Designing a minibinder against the small subunit of exodeoxyribonuclease 7

A helical surface that mixes hydrocarbon with charge poses a chemical problem: a binder must cover the greasy side chains without stripping water from charged groups that are left with no partner. The site considered here, on the exodeoxyribonuclease 7 small subunit from Bacillota, was such a surface. All structures and binding effects below were inferred by computation, and none was observed in an experiment.

The target sequence was: MAAKQLKFQEAMKRLDEIVALLNNNELELEEAMSLFEEGLKLSAQCEKQLKKFETKMDQLMEVNQDVDE

The starting binder, of 84 residues, was: MSKKELKDPKEVIEILREVIEIGEKLIAIRDGKDVDPEKTIKEAEDLIKRLDKAGKNQKKNKKLLKLKKQLVKALPNLVKKLIS

Predicted starting complex, target first:
């Protein structure tokens, strides 16, 4: 029932964890680079979700044209 | 087709895309590609300011913008470690 919500919240939670880990001065450079790459992918995923919400709002504005049926 | 396609959060969308582009520059620096590290740091610092401004103007996307800002804030230190 909440699969879409968990997916977005999971991405946001993981991104928050990545930021916290990157603030940790004890990471090896290669680990920090790997976490940063994952953060980029999660950031793109969250952006896609935001665009999907905006597109859905535009579609709701267009649905009024189907009144004739 | 009109040239004005997106009106609403165009500034936010462009800023979010730039986060990905600046991150790819960091990776290119790690891989030894011809990317200027000092210019990349300056671009990251500018992007952080723009993310901060966008967060003030956006109520519904504020958490994501904050997280992207914090991610970009890690970039200057990583560049310095890569070139030191």

The binder met the target mainly through its first and third helices. Each step made one or two replacements in the incumbent, the best design so far, and these were carried forward only if the variant outranked it.

The first step changed Leu67 to Ile in the binder's third helix, where leucine lay against the target's Met12, Leu15 and Asp16. Under this variant, interaction with the target was predicted to be about the same, and the starting design stayed. Isoleucine lost the aspartate contact, while the binder's Leu71 gained the target's Val19, perhaps an even trade.

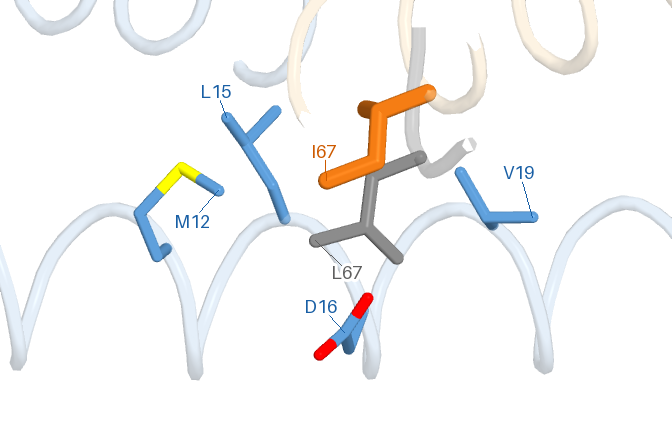
Leu67 to Ile, with the old side chain gray, the new one orange, and the target's Met12, Leu15, Asp16 and Val19 blue. These views use one predicted model apiece and draw its polar contacts as dashes; some don't hold up in repeat predictions, and the text doesn't count them.

The second step changed Leu75 to Ile, farther along that helix, where leucine touched the target's Phe36. The computed effect on binding was favorable, and the variant became the incumbent. Isoleucine touched the same ring, so the contacts did not explain the gain, although its branching nearer the backbone may have fitted better.

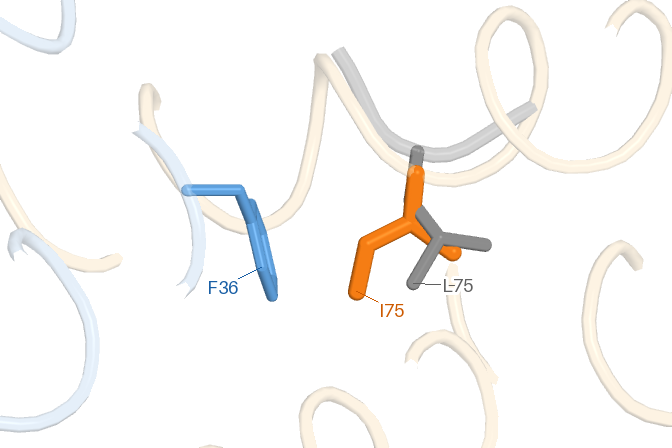
Leu75 to Ile, beside the target's Phe36.

The third step combined Ile27 to Asn, in the first helix, with Gln70 to Ile, in the third. The old residues rested on the target's Glu37 and Val19, respectively. With both replacements, the binder was expected to bind far less avidly, and the pair was dropped. The complex could not be modelled reliably, so neither replacement could be singled out.

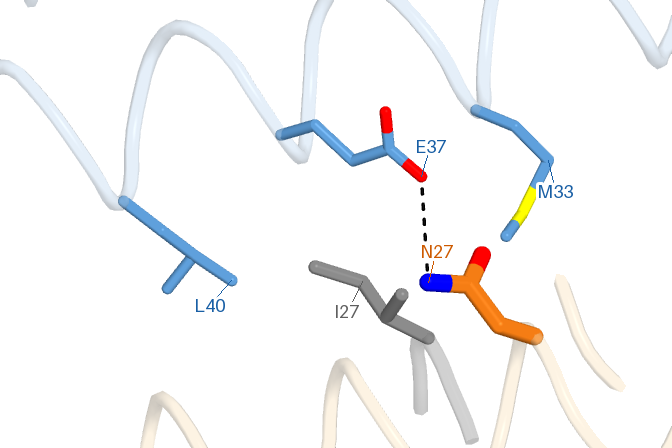
Ile27 to Asn, with the target's Met33, Glu37 and Leu40.

The fourth step changed Pro9 to Leu, early in the first helix, where proline made no consistent contact. Under this variant, interaction was predicted to be strongly favored, and it became the incumbent. Leucine lay against the target's Leu50, Phe53 and Glu54. The binder's Met1 also reached the target's Phe53 and Met57, and the binder's Lys10 met the target's Glu54. Covering this largely hydrophobic patch probably outweighed some losses along the third helix, including a salt bridge from the binder's Lys68 to the target's Glu47.

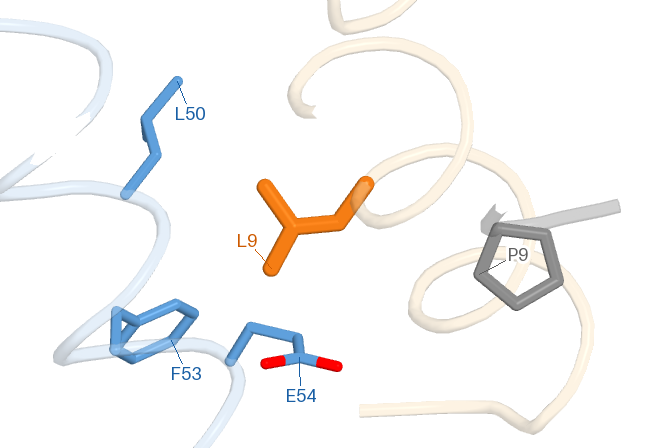
Pro9 to Leu, with the old binder laid onto the new pose beside the target's Leu50, Phe53 and Glu54.

The fifth step paired Val12 to Met with Leu78 to Phe. The first-helix valine grazed the target's Leu50, and the third-helix leucine sat on the target's Met33 and Phe36. The modelled effect on binding was severely detrimental, and the incumbent stood. Methionine remained marginal, while phenylalanine added the target's Leu29 and Ala32. However, the binder's Leu82 lost the target's Leu29, and the binder's Arg17 lost its salt bridge to the target's Glu47. The ring may have crowded its neighbors, though neither replacement was tested alone.

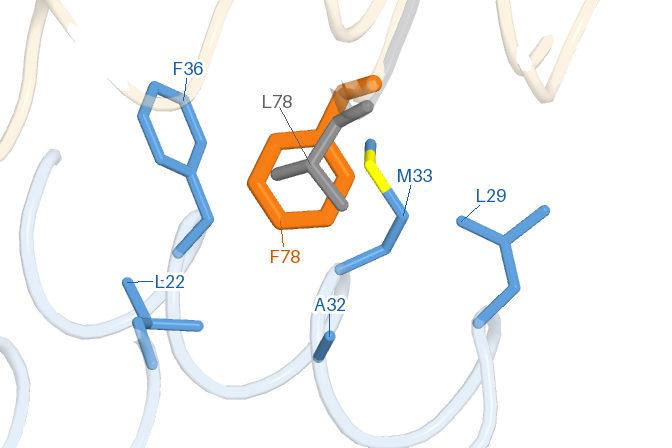
Leu78 to Phe, among the target's Leu22, Leu29, Ala32, Met33 and Phe36.

The sixth step changed Leu82 to Val near the end of the third helix, where leucine touched the target's Leu29 and Met33. With valine, the binder was expected to bind much as before, so leucine stayed. The shorter side chain lost the methionine, and the binder's Leu71 gained the target's Gly39. Leucine's full reach seemed dispensable here.

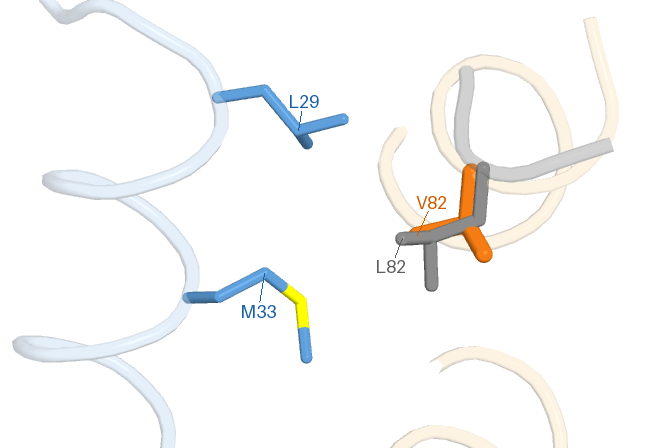
Leu82 to Val, beside the target's Leu29 and Met33.

The seventh step changed Leu16 to His in the first helix, where leucine leaned on the target's Glu47. Under this variant, interaction was predicted to be disfavored, and it was set aside. Histidine still touched that glutamate, but the binder's Arg17 lost its bridge to it, while the binder's Leu6 reached the target's Met57. A rigid, polar ring probably suited this spot less well than an aliphatic chain.

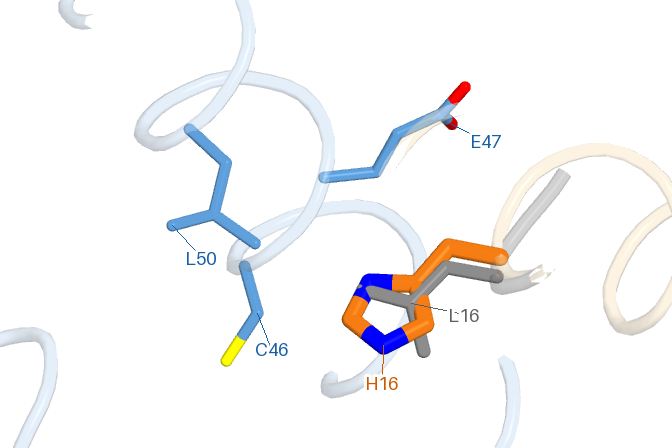
Leu16 to His, with the target's Cys46, Glu47 and Leu50.

The eighth step changed Leu9 to Ala, at the position covering the target's Leu50, Phe53 and Glu54. The computed effect on binding was strongly detrimental, and leucine was retained. Like proline, alanine made no consistent contact, and gains by the binder's Leu6, Lys63 and Leu64 did not compensate. Leucine's advantage therefore probably came from its hydrophobic reach more than from the removal of proline.

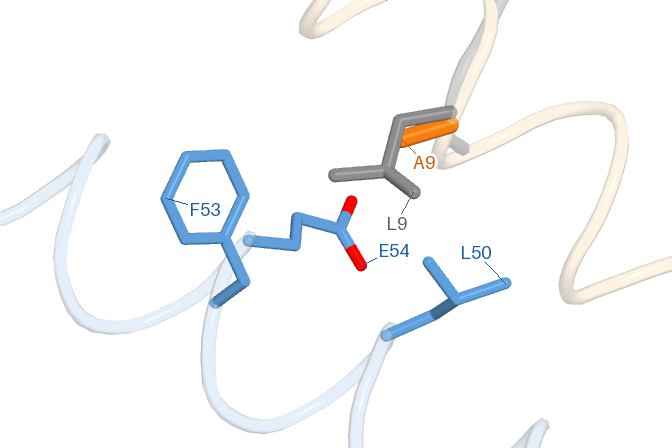
Leu9 to Ala, facing the target's Leu50, Phe53 and Glu54.

The ninth step combined Gly23 to Glu with Gln70 to Leu. The first-helix glycine skimmed the target's Phe36 and Leu40, and the glutamine touched the target's Val19. With these replacements, the binder was expected to bind less avidly, and neither was kept. Glutamate pressed against both of glycine's neighbors and hydrogen-bonded to the target's Ser43, while leucine kept the valine contact. Placing a charge among hydrophobic groups may have cost more than the bond returned, though the leucine could also have contributed.

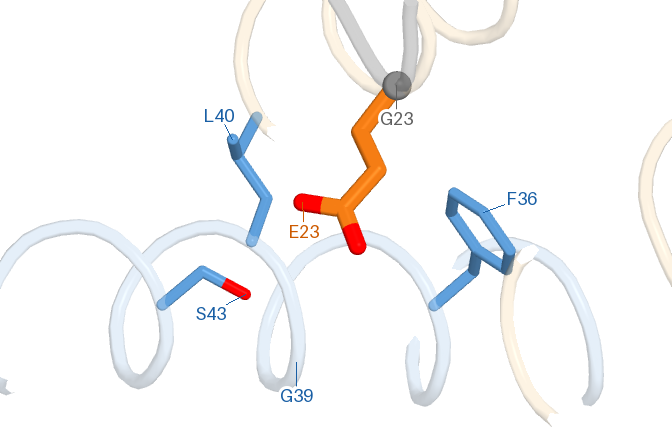
Gly23 to Glu, with the target's Phe36, Gly39, Leu40 and Ser43.

The tenth step paired Gly23 to Ile with Ala74 to Leu. Like the glycine, the third-helix alanine made only glancing contact, in its case with the target's Leu22 and Phe36. Under this variant, interaction was predicted to be strongly disfavored, and the incumbent remained. No dependable binding arrangement emerged. There may have been too little room for two larger side chains around the same ring.

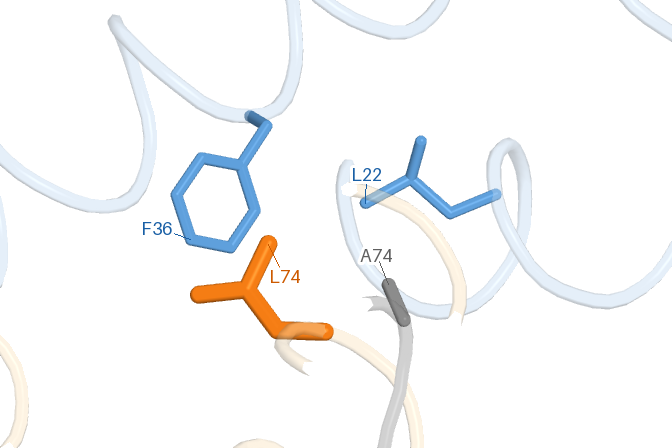
Ala74 to Leu, with the variant laid onto the earlier design's pose beside the target's Leu22 and Phe36.

The eleventh step changed Arg17 to Lys in the first helix, where arginine formed a salt bridge with the target's Glu47. The modelled effect on binding was neutral, and arginine stayed. Lysine touched the glutamate without bridging and lay near the like charge of the target's Lys51. The bridge apparently contributed little, so its loss alone was unlikely to explain the fifth and seventh steps.

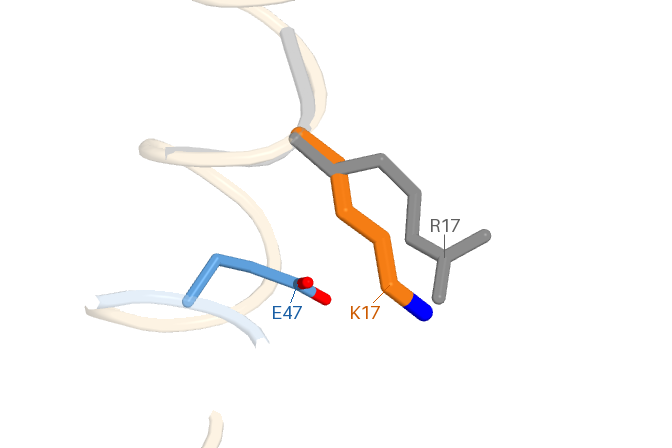
Arg17 to Lys, beside the target's Glu47.

The twelfth step changed Gln70 to Pro, at the position resting on the target's Val19. With proline, the binder was expected to bind less avidly, and glutamine remained. The valine contact survived, while the binder's Lys68 shifted its packing from the target's Ser43 to the target's Leu15. Proline cannot donate a backbone hydrogen bond and probably distorted the third helix.

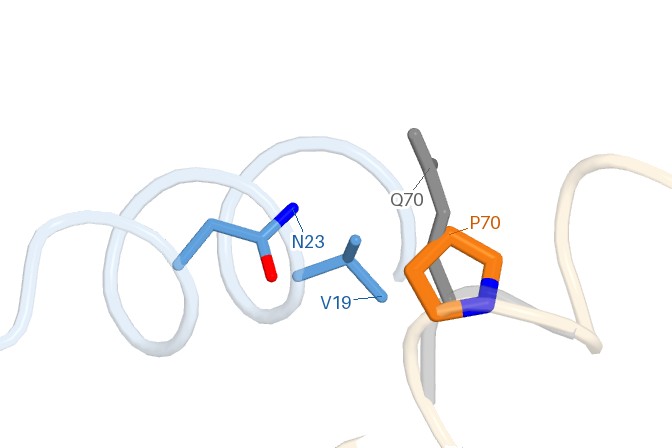
Gln70 to Pro, with the target's Val19 and Asn23.

The thirteenth step combined Met1 to Arg with Lys10 to Met. The methionine, in the binder's opening loop, covered the target's Phe53 and Met57, and the first-helix lysine formed salt bridges with the target's Glu54 and Asp58. The computed effect on binding was detrimental, and the pair was discarded. Arginine found no lasting partner, and the new methionine touched the glutamate but could form neither bridge. Either chemical mismatch could have accounted for the decline.

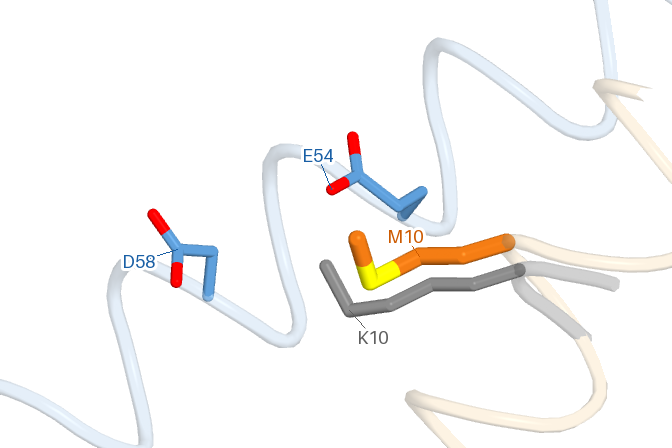
Lys10 to Met, beside the target's Glu54 and Asp58.

The fourteenth step changed Leu82 to Phe, returning to the contact with the target's Leu29 and Met33. With phenylalanine, the binder was expected to bind less avidly, so leucine stayed. The ring touched the same pair, leaving no clear explanation in the contacts. Since valine had been tolerated, excess bulk was a plausible cause.

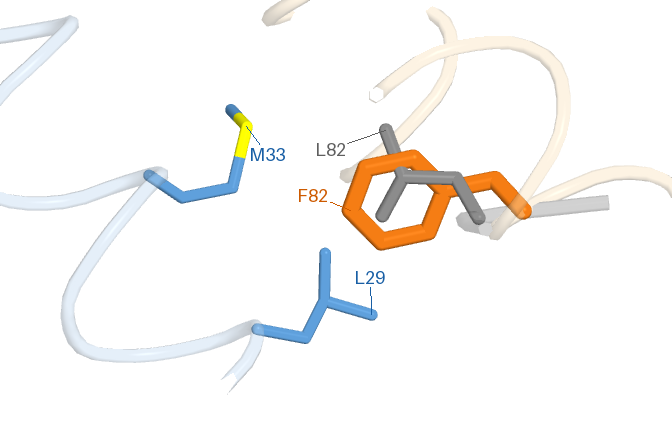
Leu82 to Phe, with the target's Leu29 and Met33.

The fifteenth step paired Leu67 to Ile with Lys68 to Leu in the third helix. The old leucine touched the target's Met12 and Asp16, and the lysine hydrogen-bonded to the target's Ser43. The modelled effect on binding was favorable, and both replacements entered the incumbent. Isoleucine met the target's Leu15, Asp16 and Val19, the new leucine only brushed the serine, and the binder's Leu16 gained the target's Ser43 and Cys46. Removing a charge from the interface may have let the helices settle closer. Isoleucine alone had been neutral, but in an earlier design, so the gain could have needed both replacements.

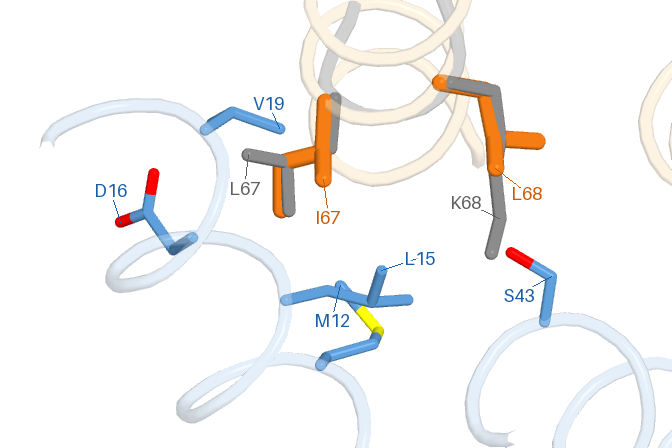
Leu67 to Ile and Lys68 to Leu, with the target's Met12, Leu15, Asp16, Val19 and Ser43.

The sixteenth step combined Glu24 to Val with Gln70 to Lys. The first-helix glutamate scarcely reached the target's Leu40, and the glutamine lay on the target's Val19. Under this variant, interaction was predicted to be essentially unaffected, and the incumbent stood. Both new residues kept the old contacts, suggesting positions exposed enough to tolerate changes of charge.

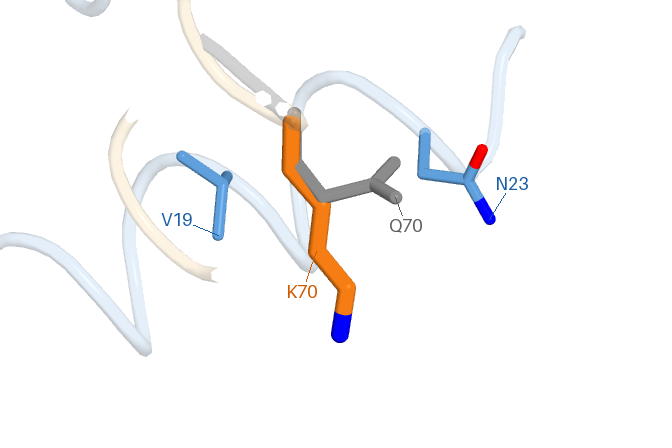
Gln70 to Lys, beside the target's Val19 and Asn23.

The best design overall carried Pro9 to Leu, Leu67 to Ile, Lys68 to Leu and Leu75 to Ile. It ranked far above the start in predicted binding, and its interface was modelled with confidence.

Its sequence was: MSKKELKDLKEVIEILREVIEIGEKLIAIRDGKDVDPEKTIKEAEDLIKRLDKAGKNQKKNKKLLKILKQLVKAIPNLVKKLIS

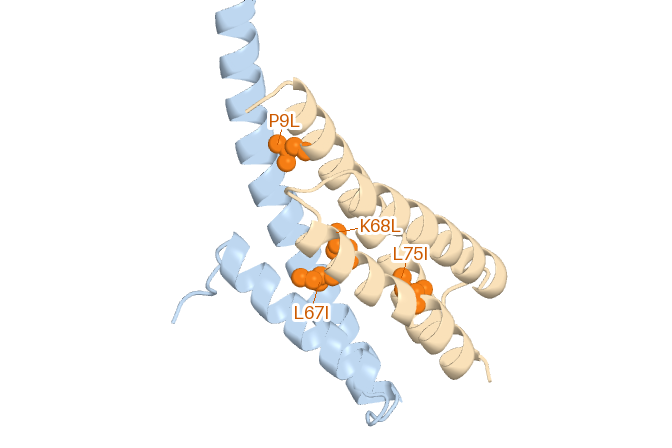
The whole final complex, with the target pale blue, the binder pale orange, and side chains that differ from the start as orange spheres.

The predictions favored a long, mainly aliphatic binder face. The clearest preference was at binder position 9, for a hydrophobic side chain long enough to cover the target's Leu50 and Phe53. Leucine was preferred to histidine at binder position 16, isoleucine to leucine at 75, and isoleucine and leucine did well together at 67 and 68. The binder's Leu26, Leu71 and Leu78 also surrounded the target's Phe36, and either leucine or valine served at binder position 82. At the other end, the models favored keeping the binder's Met1 and Lys10 together, one on hydrophobic surface and the other beside acidic residues.

The predictions disfavored, on the binder, a short side chain at position 9, proline at 70 and an aromatic ring at 82. Less certainly, because the replacements came in pairs, they argued against enlarging positions 12, 23, 74 and 78 or making 27 polar. Overall, they favored filling uncovered hydrophobic surface with side chains of moderate size, while keeping small residues where the helices already lay close.